Substitutions in a minibinder against a Legionella periplasmic protein

The target is an envelope stress induced periplasmic protein from Legionella: MSLTKNQEEIIMNKKTVWLTAAALSVMIGQVSFAATESSKSRPCTCHHNAQRLSEKLNLTTEQKAQIKTIRAQTHHQLKTANEQLKALKLKINALANNDKVDEDKLNTLITQRNNVKGAMLKKEVMMQNQIYNTLTAQQKFRYKELKAKWATKKNS

The starting binder has 77 residues: PKDIIPLELPDEFIDLMIEYVKEHYDSDGDPSEILSNMEDEDLQNVIDEVYEEYGIDEIEDEEMQVFLLNLIKYKLS

Structure prediction before any mutation:
């Protein structure tokens, strides 16, 4: 009985022990933790960098609604693609577990997988372009600046 | 992140999720395969931990959360 509880606490407690220690045992010296969140606010540049795109671009209510509609259309296609790719992965993996691989079937499944991924890539690019075209010229310029900052940050 | 154009963020975010699995899962398995086999709840927990660990604001919009989850599943496939 006691071993089962300890095992669950070990797995969950790598994160919860940290939070619990911060709340209870460390919190005696960290009343400021709850009040200031100073350790979380320490990376202030991270907080500024995580600011919403809509705020950084000054998106209007109309633009936000348009973007939501564009995303919803792509979301339907994405869910379908995920189900197709999951089924194809299972079928492909099953072929590997035979004494002899049926190469004609494998090639057919690979072609189907590539077609699903290719079609979805096109839909992703079209969604990105549709969202981009909801923006004014000023917003497009600012968006490109933000993308350049993200690329530089990734490389450094 | 709730208004980030999803195709840009999920690629970089996937790299962070892979690093999270390497750090926090005691497994010799491929991190991408581990992630791709997770149930939605477990995958969402990893997403949430990456937000917290890297100081990224949580997404409040439930529709955007679900969209991001499914986009990540696609990227892992």
């Amino acid at each position: 009985m006691s071993l089962t509880k300890n095992q669950e606490e070990i797995i969950m407690n790598k994160k919860t022990v940290w939070l619990t220690a911060a709340a209870l045992s460390v919190m005696i010296g960290q009343v400021s933790f709850a009040a200031t969140e100073s350790s979380k606010s320490r990376p202030c540049t991270c907080h500024h960098n995580a600011q919403r795109l809509s705020e950084k671009l000054n998106l209007t209510t109309e633009q936000k609604a348009q973007i939501k509609t564009i995303r919803a259309q792509t979301h339907h296609q994405l869910k379908t693609a995920n189900e197709q790719l999951k089924a194809l992965k299972l079928k492909i993996n099953a072929l590997a577990n035979n004494d002899k691989v049926d190469e004609d079937k494998l090639n057919t499944l690979i072609t189907q997988r590539n077609n699903v991924k290719g079609a979805m890539l096109k839909k992703e690019v079209m969604m990105q372009n549709q969202i981009y075209n909801t923006l004014t010229a000023q917003q497009k310029f600012r968006y490109k600046e933000l993308k350049a900052k993200w690329a530089t940050k990734k490389n450094s | 992140p709730k208004d980030i154009i999803p195709l840009e963020l999920p690629d970089e975010f996937i790299d962070l999720m892979i690093e999270y699995v390497k750090e926090h899962y005691d497994s010799d398995g491929d991190p991408s395969e581990i992630l791709s086999n997770m149930e939605d709840e477990d995958l969402q927990n990893v997403i949430d931990e990456v937000y917290e660990e890297y100081g990224i604001d949580e997404i409040e919009d439930e529709e955007m959360q679900v969209f991001l989850l499914n986009l990540i599943k696609y990227k892992l496939s």

The site is mostly helical, mixing the target's hydrophobic L78, L85, M120 and M127 with polar H75 and N82, acidic E124, and basic K68, R71, K89 and K147. The binder meets it mainly through helix 4.

All structures and binding outcomes here are computed predictions, and none is a measurement. Each round compares a variant with the parent sequence, meaning the best design so far.

Round 1. Q: How do D3->K, L7->E and E8->D rate for binding? A: Very harmful, the prediction says. All sit in the binder's opening loop, where only E8 has steady partners, hydrogen bonding to target Q128 and pairing with K147. The shorter aspartate may not reach them, but the variant cannot be placed reliably, and any of the substitutions could be responsible.

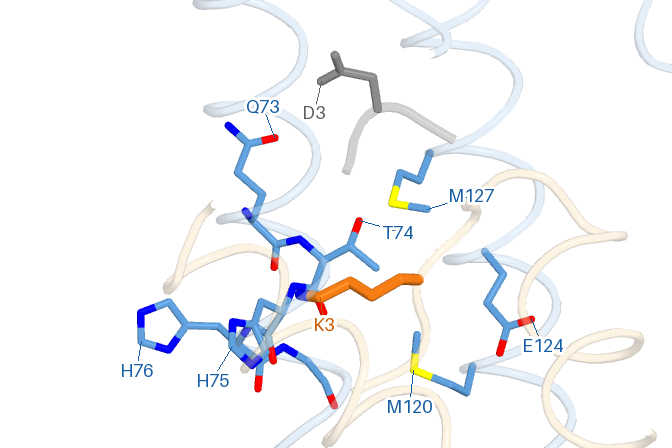
D3->K is laid onto the parent's pose, with the old side chain gray, the new one orange, and target residues including H75, M120 and E124 blue. In every panel, a dashed line is a polar contact in that particular model; some don't hold up in repeat predictions, and the text doesn't count them.

Round 2. Q: Does Y74->R improve or worsen binding? A: It greatly worsens predicted binding. This helix 4 tyrosine lies against target L78, L85, M120 and E124 and hydrogen bonds to the K117 backbone. With arginine, no dependable pose emerges. A flexible, charged side chain is probably a poor replacement for a ring on this largely greasy surface.

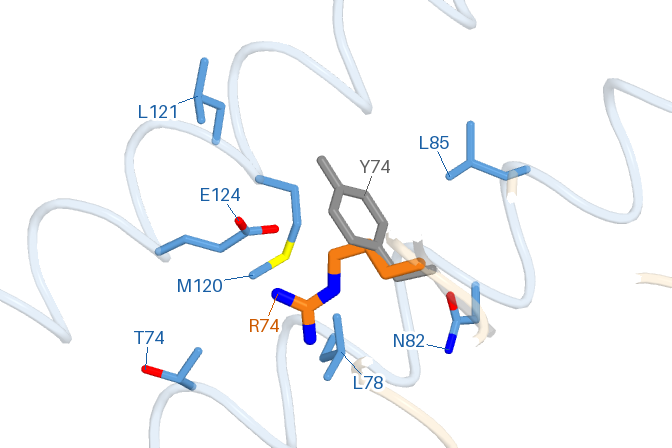
Y74->R is overlaid on the parent's pose beside target L78, L85, M120 and E124.

Round 3. Q: Do V66->T and F67->T help or hurt? A: They are predicted to hurt badly. On binder helix 4, V66 touches target H75, while F67 rests against target H75, L78 and M127. The variant's placement is uncertain. Losing the large ring seems the likelier cause, since threonine roughly preserves valine's shape.

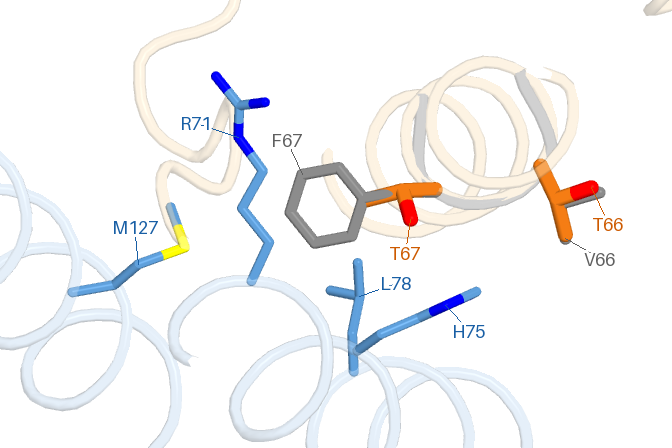
V66->T and F67->T appear on the parent's pose with target R71, H75, L78 and M127.

Round 4. Q: Does the variant with L7->E and E52->D outperform the parent sequence? A: No, its computed binding is far worse. Neither the binder's loop residue L7 nor E52 on helix 3 holds a steady target contact, and the variant has no reliable pose, so contacts leave this unexplained. L7->E, shared with round 1, is a suspect but is not isolated.

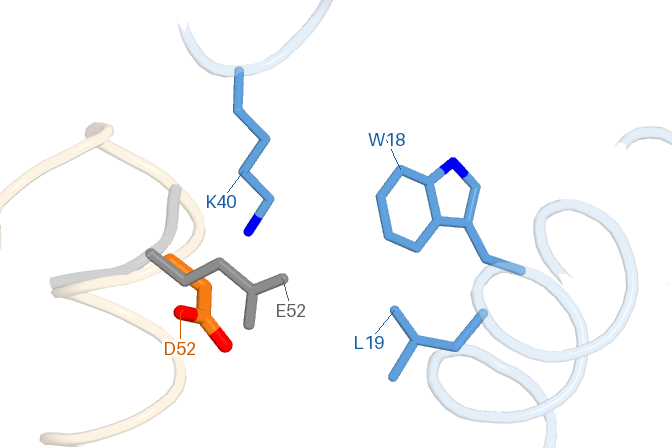
E52->D is laid onto the parent's pose with target W18, L19 and K40.

Round 5. Q: How do N45->D and F67->E rate? A: Strongly harmful to predicted binding. Binder N45, on helix 3, has no regular target partner, whereas F67->E would put a charge beside the target's hydrophobic L78 and M127. That mismatch plausibly explains why no convincing complex emerges.

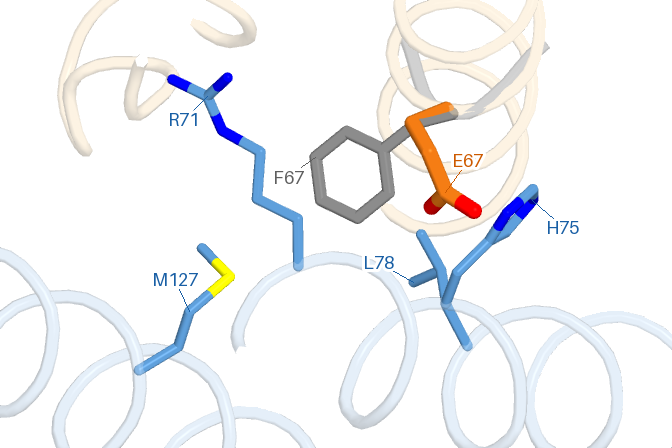
F67->E is overlaid on the parent's pose near target R71, H75, L78 and M127.

Round 6. Q: Do P6->W, D57->I and N70->W improve or worsen binding? A: They worsen it sharply in the model. In the binder's loops, P6 has no lasting contact and D57 only grazes target H47 and A50. On helix 4, N70 hydrogen bonds to target H75 and touches L78. Tryptophan could crowd that spot, but the variant's pose is unresolved and the blame cannot be assigned.

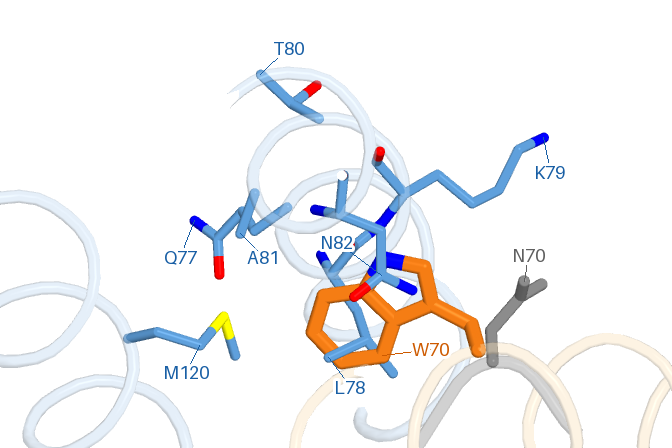
N70->W appears on the parent's pose among target L78, K79 and N82.

Round 7. Q: Do Y74->K and S77->A help or hurt? A: They hurt predicted binding severely. Binder Y74 and the terminal S77 both touch target L85 and hydrogen bond with K117, while the variant gives no trustworthy arrangement. As in round 2, a positive side chain replaces the ring, suggesting that tyrosine's packing matters.

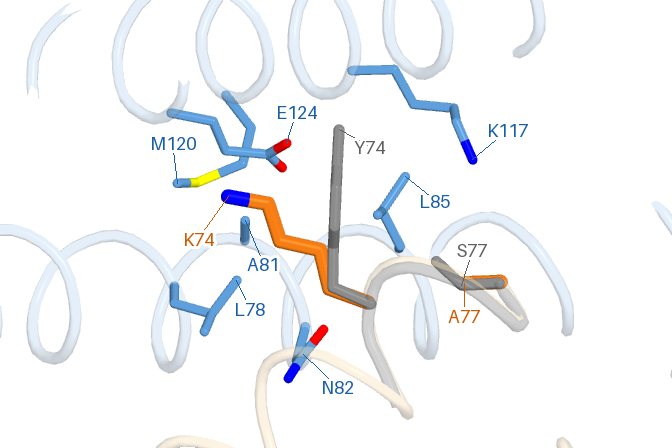
Y74->K and S77->A are laid onto the parent's pose with target L78, L85, K117 and M120.

Round 8. Q: Does the E63->D variant outperform the parent sequence? A: No, predicted binding is on par. The pose shifts, yet either acid at this helix 4 position forms a salt bridge with target K68. Side chain length seems to matter little here. The starting design remains the parent sequence.

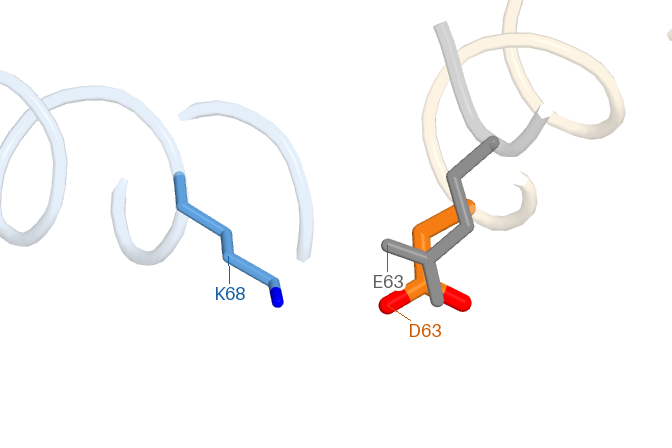
E63->D is shown with target K68.

Round 9. Q: How do V66->E and N70->Q rate? A: Beneficial, by the prediction. In a shifted pose, binder E66 still leans on target H75. Binder Q70 gives up asparagine's hydrogen bond to target H75, adds one to N82, and lies along L78 and K79. Binder S77 also gains a hydrogen bond to target K117. Glutamine's longer reach may help, though neither substitution is tested alone. Both carry forward.

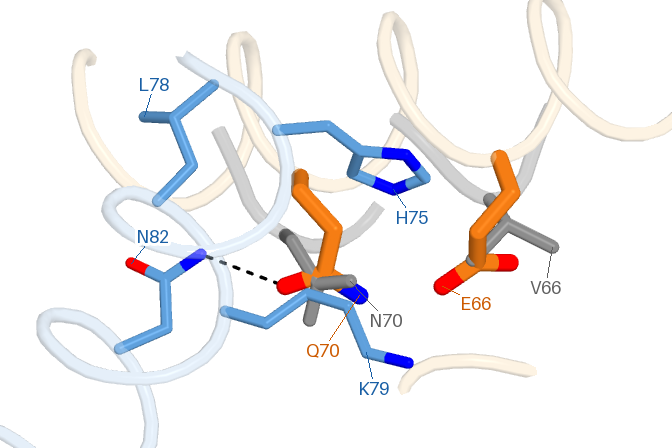
V66->E and N70->Q are shown with target H75, L78, K79 and N82.

Round 10. Q: Do D61->Q and F67->N improve or worsen binding? A: Modelled binding becomes far worse. The binder's loop residue D61 loses the charge that pairs with target K68, and F67 loses the ring that covers target R71, H75, L78 and M127. Either loss could explain why the variant cannot be positioned with confidence.

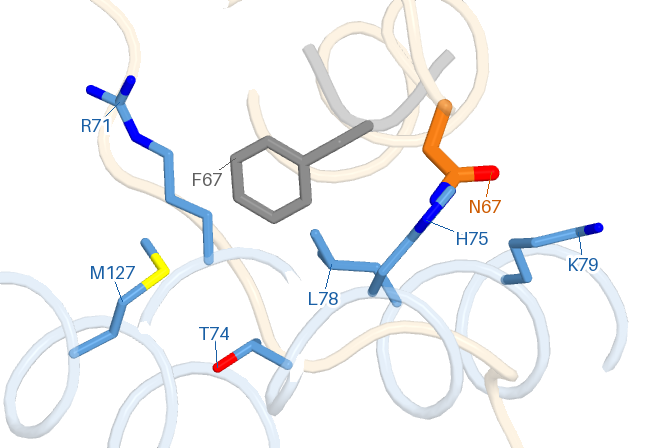
F67->N is overlaid on the parent's pose with target R71, H75, L78 and M127.

Round 11. Q: Does I56->M help or hurt? A: It is expected to hurt. In the binder loop before helix 4, I56 rests on target A50. With methionine the pose moves and that contact lapses, perhaps because a flexible side chain settles less well than a branched one.

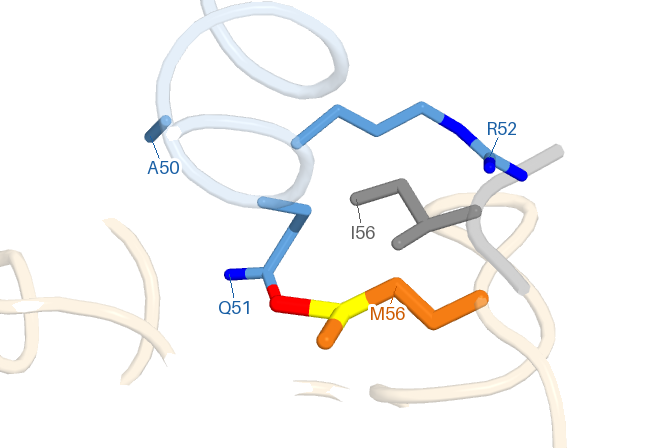
I56->M is shown with target A50, Q51 and R52.

Round 12. Q: Does the I5->D variant outperform the parent sequence? A: Yes, by a wide predicted margin. In the binder's opening loop, I5 touches target W150, whereas D5 lies against target R52 and hydrogen bonds to the L53 backbone. As the pose shifts, binder L7 meets target R71, and binder E8 gains a salt bridge to R71 and a hydrogen bond to target Y143. Binder I56 leaves target A50. Aspartate appears to anchor the loop along this basic surface, and it joins the parent sequence.

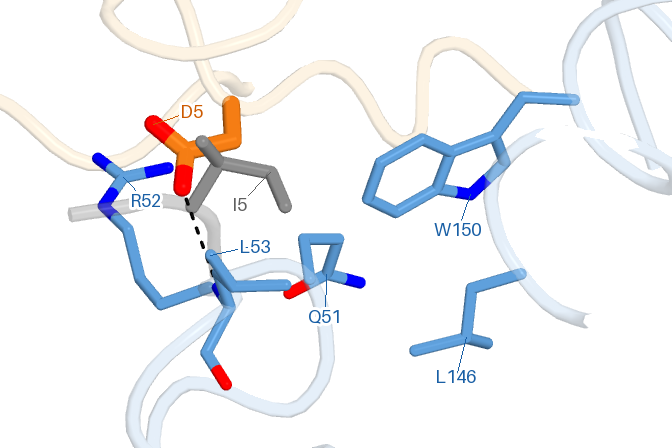
I5->D is shown with target R52, L53 and W150.

Round 13. Q: How does D57->A rate? A: Neutral, according to the prediction. This binder loop residue hydrogen bonds to target R52 through its own backbone. Alanine keeps that bond and adds one to target Q51, so the carboxylate looks dispensable. The parent sequence keeps D57.

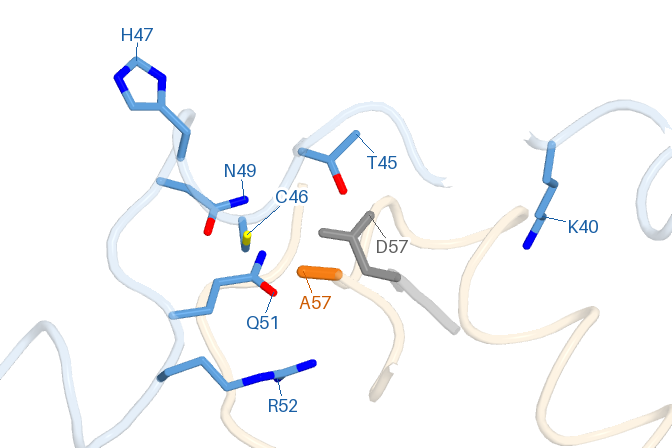
D57->A is shown with target N49, Q51 and R52.

Round 14. Q: Do E8->I and E60->R improve or worsen binding? A: They worsen computed binding greatly. Binder I8 still touches target L53 and Y143 but lacks glutamate's salt bridges to R71 and K147 and its hydrogen bond to Y143. The pose shifts, costing binder D5 and D57 their contacts with target R52, and binder Y74 its contact with target L85. Loop position 60 has no steady partner either way, making E8->I the likelier cause.

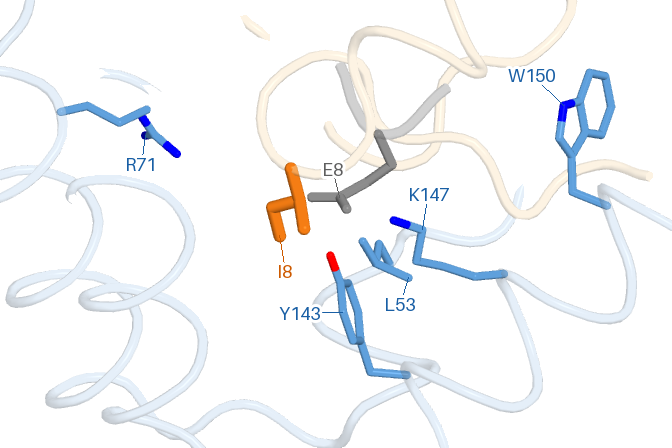
E8->I is shown with target L53, R71, Y143 and K147.

Round 15. Q: Does D57->L help or hurt? A: It hurts predicted binding badly. The binder adopts a different pose, and position 57 loses its backbone bond to target R52. Since alanine is tolerated, hydrophobic bulk is a more plausible problem than lost charge, which also fits the isoleucine in round 6.

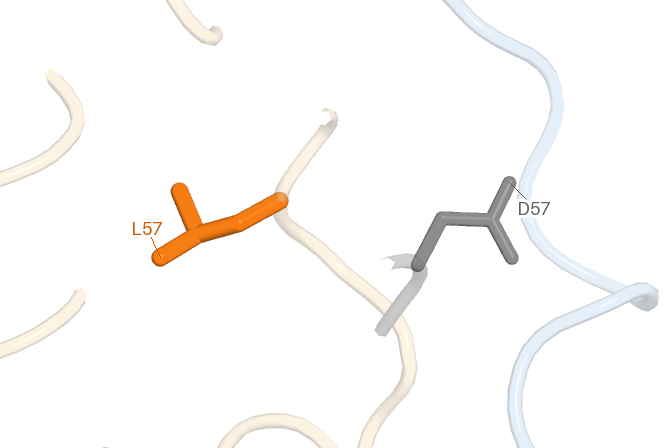
D57->L is shown with the parent binder laid onto the variant's pose.

Round 16. Q: Does the variant with P6->I, E49->G and F67->N outperform the parent sequence? A: No, it is predicted to fall far short. Binder N67 stays against target R71 and bonds to its backbone, but loses the ring's contacts with T74, H75, L78 and M127. The binder's opening stretch moves too: I6, E12 and D15 meet target W150, while D5 releases target R52 and L53. Binder position 49 makes no steady contact, though glycine could loosen helix 3. Losing F67 probably contributes.

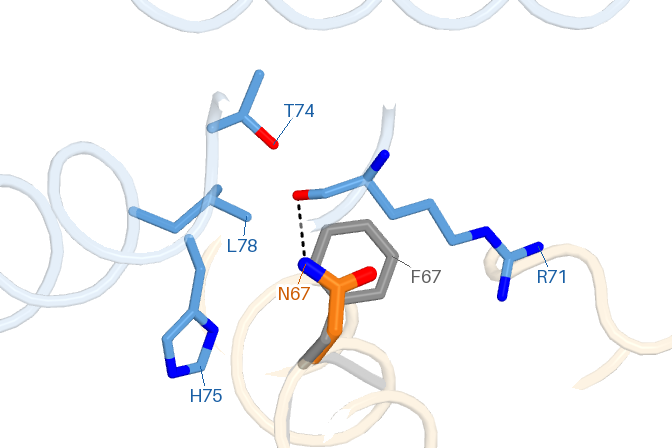
F67->N is shown near target R71, T74, H75 and L78, with the parent binder laid onto the variant's pose.

Round 17. Q: How do L9->Q, N37->D and M64->Q rate? A: Beneficial to predicted binding. In the binder's opening loop, Q9 keeps leucine's contact with target W150. On helix 2, D37 turns a hydrogen bond with target K89 into a salt bridge. On helix 4, Q64 still touches target K68 and trades packing against R71 for a hydrogen bond. The pose adjusts, bringing binder E8 against target W150 while binder S77 drops a hydrogen bond to target K117. Better polar pairing may explain the gain, and all three substitutions carry forward together.

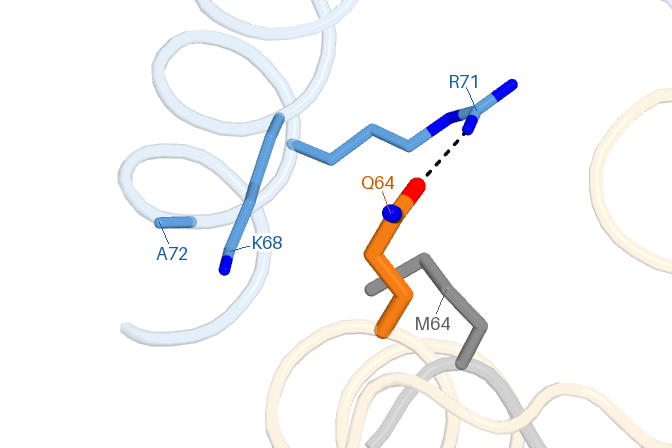
M64->Q is shown with target K68, R71 and A72.

The best design overall comes from round 17: PKDIDPLEQPDEFIDLMIEYVKEHYDSDGDPSEILSDMEDEDLQNVIDEVYEEYGIDEIEDEEQQEFLLQLIKYKLS

It carries I5->D, L9->Q, N37->D, M64->Q, V66->E and N70->Q. Its interface is modelled with confidence, and its predicted binding is far better than the starting design's.

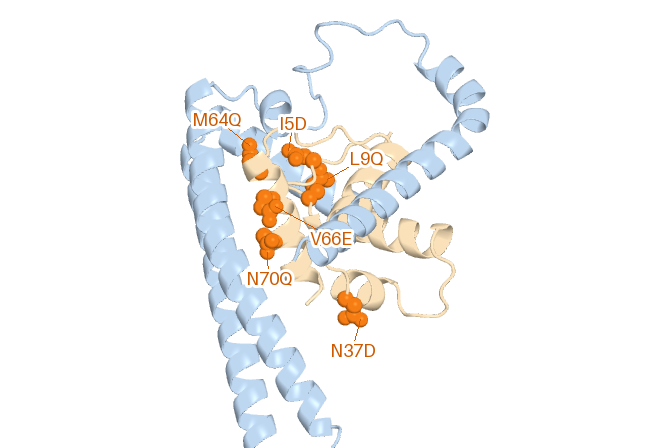
The final complex shows the target in pale blue and the binder in pale orange, with side chains that differ from the start as orange spheres.

For this target, the predictions favor an aromatic core on binder helix 4: F67 against target H75, L78 and M127, and Y74 against target L78, L85 and M120. Around it, they favor acids facing basic residues, with binder D5 at target R52, E8 at R71, D37 at K89 and D61 at K68. Of these, only D5 is supported by a substitution made alone. Binder Q64 and Q70 offer hydrogen bonds to target R71 and N82, though each arrives with other changes, and binder K75 pairs with target E124.

The predictions tolerate either acid at binder position 63 and alanine at 57. They argue against methionine at 56 and bulky hydrophobic residues at 57 and, with less certainty, against shortening or neutralizing E8. Most consistently, they disfavor variants that trade the ring of F67 or Y74 for a polar or charged side chain.